The target is an HPF/RaiA family ribosome-associated protein from an Omnitrophica bacterium. Its site is a face of β-strands and the adjoining loops, against which a 67-residue helical minibinder lays its second and third helices.

Target sequence: MLNPLEVTFHDIHNHPKINEIIREKFEKVQTIAPDVTKVHVVIEKLSKHHQKANTACVRIDIKVPHLDDIFISEKCSEEEADLCKNVIKAFKRGKQLLREEIRRRRHRSRVPTSPEALLPDEKPEDTLVE

Starting binder sequence: PSEEEMERENEEIARKLLRFLRERGKRSQLRVFLHELKEAETVEEKRQVVEMMMRVVADILKEEAAQ

A model of the two together, with the target as the first chain:
Amino acid sequence: MLNPLEVTFHDIHNHPKINEIIREKFEKVQTIAPDVTKVHVVIEKLSKHHQKANTACVRIDIKVPHLDDIFISEKCSEEEADLCKNVIKAFKRGKQLLREEIRRRRHRSRVPTSPEALLPDEKPEDTLVE
Amino acid sequence: PSEEEMERENEEIARKLLRFLRERGKRSQLRVFLHELKEAETVEEKRQVVEMMMRVVADILKEEAAQ
Repeated sequence: MLNPLEVTFHDIHNHPKINEIIREKFEKVQTIAPDVTKVHVVIEKLSKHHQKANTACVRIDIKVPHLDDIFISEKCSEEEADLCKNVIKAFKRGKQLLREEIRRRRHRSRVPTSPEALLPDEKPEDTLVE
Repeated sequence: PSEEEMERENEEIARKLLRFLRERGKRSQLRVFLHELKEAETVEEKRQVVEMMMRVVADILKEEAAQ
């Protein structure tokens, strides 16, 4: 059984606190969509230029059967607190989109029960086993 | 290499990566990256976006190879 959560740090220090937050938020995603097949979280350093604002990025890719892929990208600084904040923000947006897509899929999946299928057939017998 | 040459290279690479995403129907990635390329104000910022696109495309290729 494959674990749907994949976390990649690219040129950014792997802070244990960030991993704890990612796991917590992933569990919420799994509760919303138990059939999720992939949640890929990438935390990466952008090429440094000017000591300016956006030097890092949080990306999330969520794959659920029969739903369009959900892709979120949030730019932020490399500071641990800012990374944590933006992981939370990205997952919040992702969960919002996921709930909307699941609602659409659920409406498509509603199939009225055929009245004829509800009538019991006269089954002569199941095997009388002794 | 001049800054103008690097700008041309970034644009050429971005065009190829966008075509790749379009051909595979990656609508969410395409929307995000078109926006980020538009927001890039310098050669360096555009290079950052192109590098991220390359990593995303590499991930897609890896997923395809695993299927």

At the outset, binder helix 2 gathers around the aromatic ring of target F71, while helix 3 crosses a charged surface that includes target E44, R59 and K63. All structures and changes in binding described here come from computation, not experiment. Each design is compared with the parent sequence, meaning the best one found up to that point.

## Design 1: D59I

The substitution D59I replaces a helix 3 aspartate that grazes target H40 and R59. Summary for D59I: a predicted setback. The variant cannot be placed reliably on the target, so its contacts are unknown. Plausibly, a carboxylate suits the neighborhood of an arginine better than a branched hydrocarbon does. D59 stays.

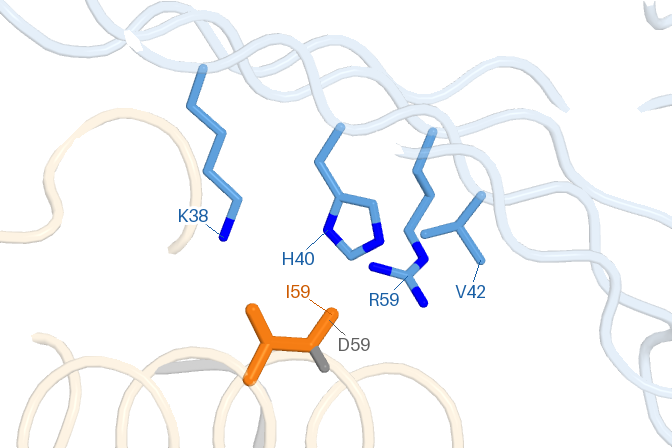
D59I laid onto the parent's pose near target K38, H40, V42 and R59, with the old side chain gray, the new one orange and target residues blue. The close-ups each come from a single predicted structure, whose polar contacts are dashed; the text goes by what most predictions agree on, which may be fewer bonds.

## Design 2: E41K and E45D

E41K alters a binder loop and E45D shortens a side chain in helix 3; neither glutamate makes lasting contact with the target. The pair probably improves binding, according to the prediction. K41 remains free of the target, and D45 just reaches target K52. So faint a contact does little to explain the gain. Both substitutions enter the parent sequence.

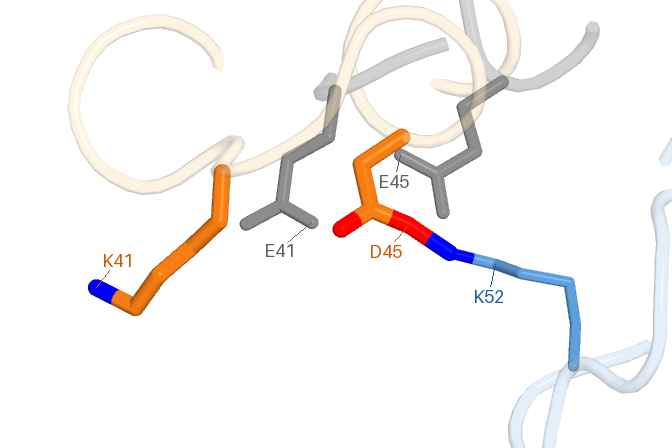
E45D and E41K, shown with target K52.

## Design 3: V32R and R55Q

V32R replaces a helix 2 valine resting on target F71, and R55Q replaces a helix 3 arginine that forms a salt bridge with target E44. The variant's predicted affinity decreases sharply, and no dependable complex emerges. A bulky charge beside the ring, the loss of an ion pair, or both could be responsible. Neither substitution is kept.

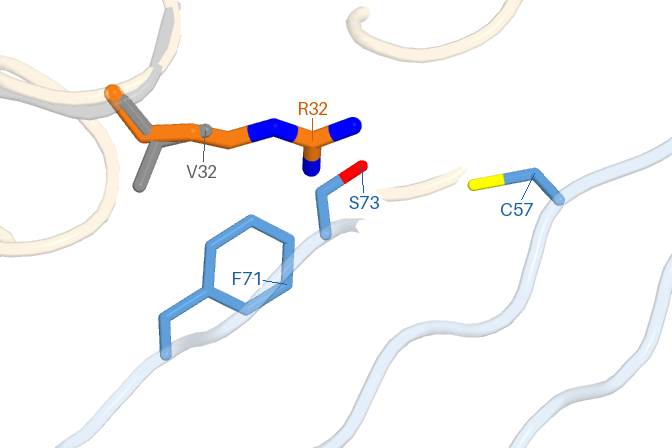
V32R overlaid on the parent's pose, with target C57, F71 and S73.

## Design 4: E51N and R55K

In helix 3, E51N changes a hydrogen-bond partner of target S47, while R55K changes the arginine paired with target E44. The predicted result is a setback. K55 retains the salt bridge but no longer packs against the glutamate, and N51 has no stable partner. Packing on target R59 passes from binder V56 to M52. Lysine may be an incomplete stand-in for the broad guanidinium group, though the lost hydrogen bond could also account for the decline. The parent sequence stands.

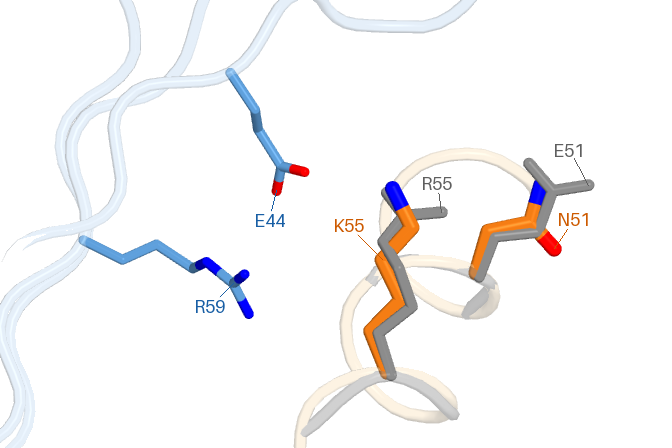
R55K and E51N with target E44 and R59, the old binder superposed on the new pose.

## Design 5: V49L and R55A

V49L enlarges a helix 3 residue that brushes target K75, and R55A truncates the partner of target E44. Together they are expected to impair binding severely. The binder finds no convincing placement, and the pair is discarded. Alanine cannot form a salt bridge, which is a likely cause, although the leucine's effect is not isolated.

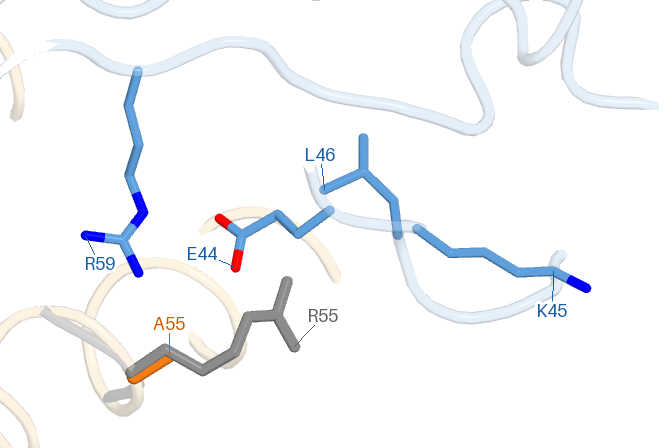
R55A on the parent's pose, beside target E44, K45, L46 and R59.

## Design 6: Q48E and I60L

Q48E and I60L both lie in helix 3. Q48 rests on target L46 and hydrogen-bonds to the backbone of target N54, whereas I60 has no regular contact. The variant's computed affinity increases. E48 stays against target L46, and L60 lightly meets target D61, K63 and D69.

The binder also shifts: its K26 packs against target D69, its Q29 hydrogen-bonds to that same aspartate, and its M52 settles on target R59. These gains may outweigh the hydrogen bond lost between binder E51 and target S47. Both substitutions are carried forward.

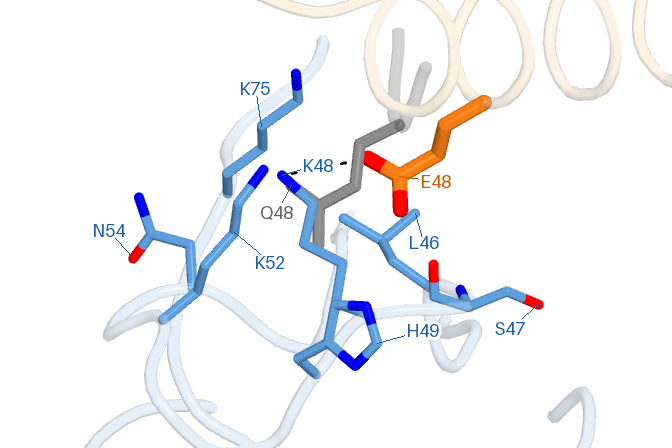
Q48E among target L46, S47, K48, H49 and N54.

## Design 7: E44D and E48Q

E44D shortens a binder helix 3 residue with no consistent target partner, and E48Q restores glutamine against target L46. Summary for this pair: a computed setback. Q48 keeps the leucine contact and D44 skims target H50, but the binder moves. Its K26 packing and Q29 hydrogen bond with target D69 disappear, as does its E63 packing on target K63. The cost thus seems to arise far from the substituted positions. Neither change is retained.

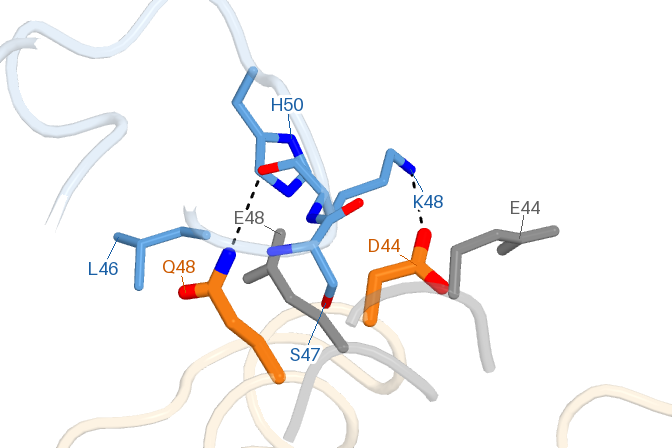
E48Q and E44D, with target L46, S47, K48 and H50.

## Design 8: Q29P and H35D

In helix 2, Q29P replaces a glutamine that hydrogen-bonds to target D69 and lies on target F71; H35D changes a residue without sustained contact. The model suggests that these substitutions greatly impair binding, and it yields no trustworthy arrangement. Proline lacks both the side-chain amide and the backbone NH used in helical hydrogen bonding, making it the likelier cause, though not a proven one. Both are dropped.

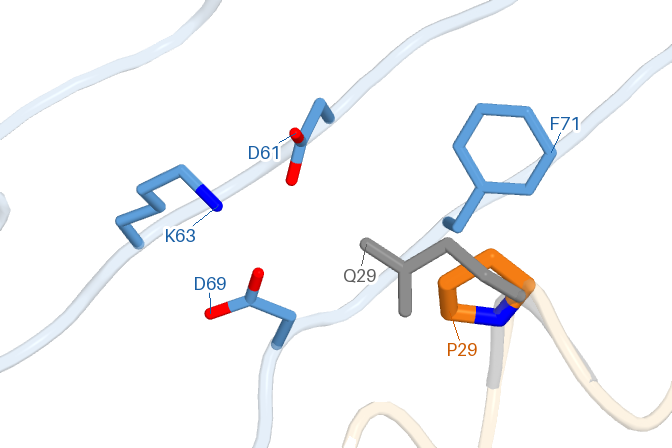
Q29P placed on the parent's pose, near target D61, K63, D69 and F71.

## Design 9: S28M and E48A

S28M replaces a helix 2 serine that hydrogen-bonds to the target D69 backbone and touches target I70 and F71. E48A trims the side chain lying on target L46. The variant's predicted affinity increases. M28 keeps contact with target I70 and extends to L97 and E101 on a target helix, while A48 only grazes target H49. Burial of the long, nonpolar methionine may repay the lost hydrogen bond, though alanine's preference for helices could contribute. Both join the parent sequence.

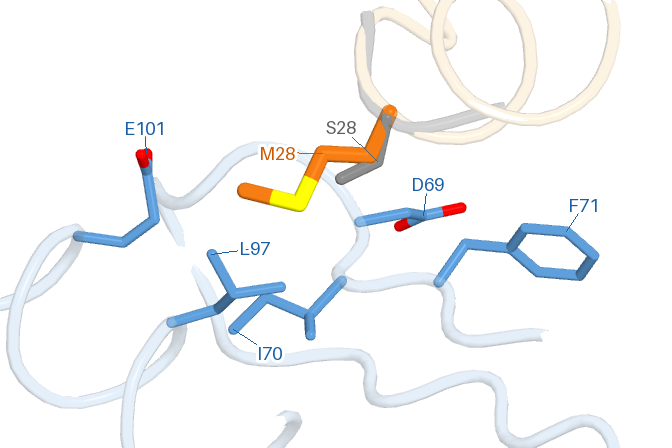
S28M with target D69, I70, F71, L97 and E101.

## Design 10: E36L and A48Q

E36L replaces a helix 2 glutamate in light contact with target S73 and K75, and A48Q lengthens the residue near target H49. The prediction is a large setback. L36 scarcely reaches target S73. Q48 packs against target L46 and K48 and hydrogen-bonds to that leucine's backbone, but the binder shifts and its D59 loses a salt bridge to target R59. New local contacts apparently fail to compensate for a poorer overall fit, and the parent sequence is unchanged.

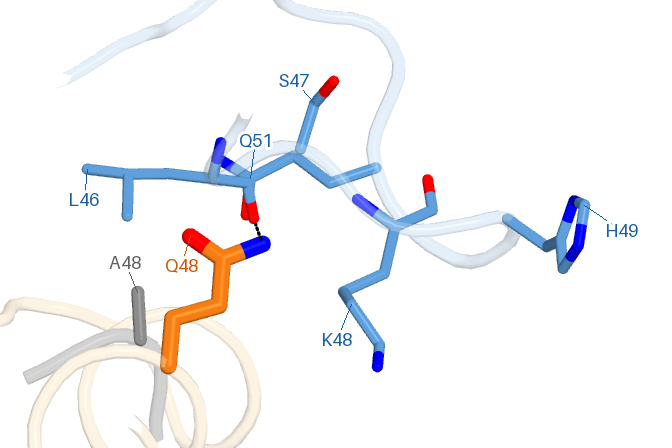
A48Q beside target L46, S47, K48, H49 and Q51.

## Design 11: V49E

V49E puts an acid in place of a helix 3 valine that has no persistent target contact. By the prediction, V49E probably improves binding. E49 forms a salt bridge with target K75, while binder F33 leaves target F71. This lone substitution earns the credit, most likely because glutamate has the reach and charge to engage the lysine. It is kept.

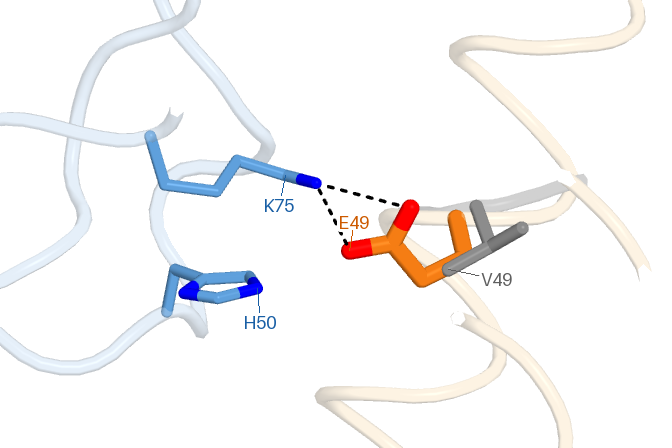
V49E with target H50 and K75.

## Design 12: R27E and E51P

R27E reverses the charge of a helix 2 arginine that bridges to target D68 and E101 and sits near target R104. E51P replaces a residue in marginal contact with target S47. The variant's modelled affinity falls steeply, with no credible bound structure. Glutamate would be expected to repel the two target acids, and proline could distort helix 3. Either might suffice, and neither is adopted.

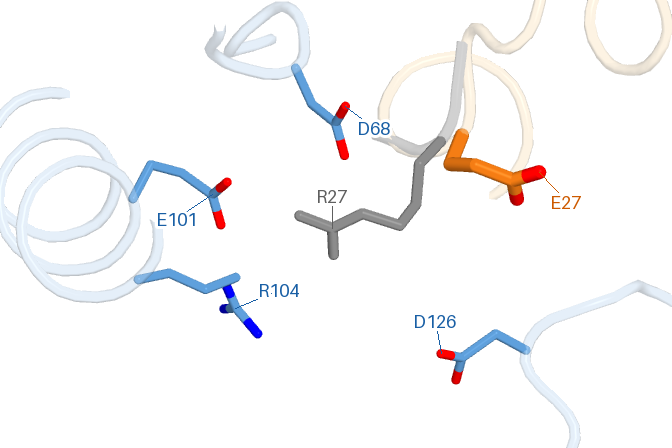
R27E overlaid on the parent's pose, with target D68, E101 and R104.

## Design 13: Q29Y and A48Q

Q29Y replaces the glutamine contacting target D69 and F71, while A48Q replaces an alanine now brushing target S47 and H50. Summary for the pair: a roughly neutral change in predicted binding. Y29 hydrogen-bonds to target D61 and K63 and packs against target D61, D69 and F71. Q48 meets target L46, and binder F33 returns to target F71. Tyrosine may fill glutamine's mixed polar and packing role, or the two substitutions may offset each other. The parent sequence is retained.

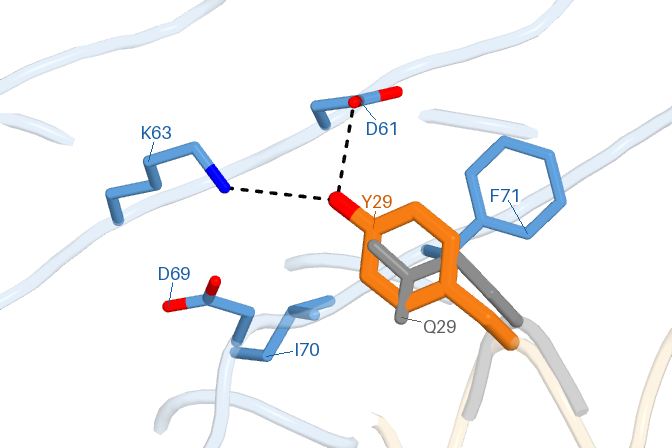
Q29Y among target D61, K63, D69, I70 and F71.

## Design 14: V50L and M53Y

In helix 3, V50L changes a residue that does not engage the target, and M53Y replaces a methionine at the edge of target F71. The pair is predicted to improve binding. Y53 packs against that ring, while L50 still has no target partner. Binder Q29 and E36 gain hydrogen bonds to target D61 and S73, respectively, and binder A48 meets target K48. Aromatic packing is the most direct explanation, although L50 could help indirectly. Both are carried forward.

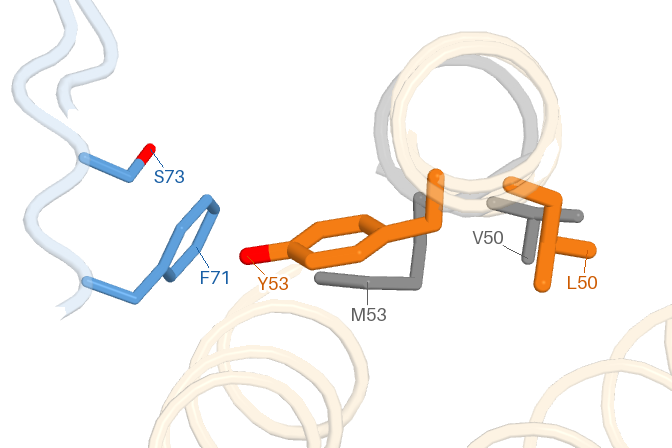
M53Y and V50L, shown with target F71 and S73.

## Design 15: Y53H and R55G

Y53H changes the ring resting on target F71. R55G removes a side chain that lies on target H10 and pairs with target E44, close to the like charge of target R59. The variant's predicted affinity decreases greatly, and its position on the target is unresolved. Glycine forfeits the salt bridge and tends to destabilize helices, while histidine offers a smaller, more polar ring; both may contribute. Neither is kept.

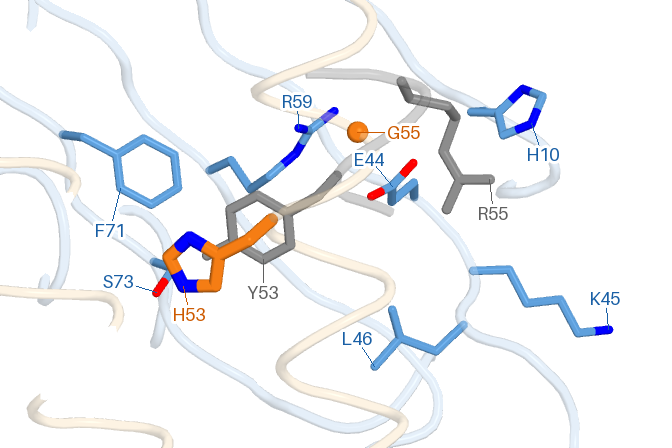
R55G and Y53H on the parent's pose, with target H10, E44, R59 and F71.

## Design 16: Q29N and L34M

Q29N shortens the glutamine that hydrogen-bonds to target D61 and D69 and rests on target F71. L34M changes a helix 2 residue with no steady partner on the target. The computed result is a major setback. N29 still touches the ring but makes neither hydrogen bond, and M34 remains unengaged. The binder shifts, and its E63 stops packing against target K38. Asparagine is plausibly too short to reach the aspartates, though an effect of M34 cannot be excluded. Both are rejected.

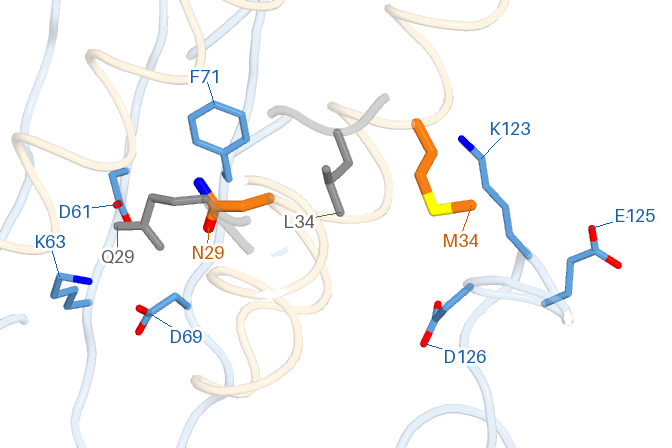
Q29N and L34M, with target D61, K63, D69 and F71.

## What the target favors

The best sequence is design 14, which carries S28M, E41K, E45D, Q48A, V49E, V50L, M53Y and I60L. It is predicted to bind far better than the starting binder, and its interface is modelled with confidence.

Final binder sequence: PSEEEMERENEEIARKLLRFLRERGKRMQLRVFLHELKEAKTVEDKRAELEMYMRVVADLLKEEAAQ

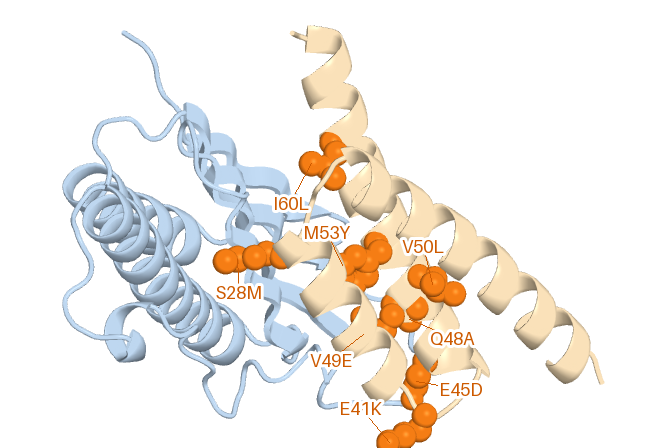
The final complex, with the target pale blue, the binder pale orange and side chains that differ from the start as orange spheres.

The predictions favor a largely nonpolar cluster around target F71, supplied by binder V32, Y53 and V56. Methionines extend the packing, M28 to target I70 and E101, and M52 to target E44, L46 and C57. Binder position 29 appears to need enough reach to combine packing with hydrogen bonding, as glutamine and perhaps tyrosine can.

Around this cluster, the predictions favor complementary charges. Binder acids D45, E49 and D59 pair with target K48, K75 and R59, respectively; binder E36 also engages target K75, and binder E63 bridges target K38 and K63. Binder K26 and R55 meet target D69 and E44. Single substitutions directly support the acids at positions 49 and 59. Every design that replaces R55 fares worse, although each carries a second change.

The paired substitutions also suggest what to avoid in the binder: proline or glycine in the contacting helices, a bulky charge at position 32, an acid at 27, a hydrocarbon at 36 and a shortened amide at 29.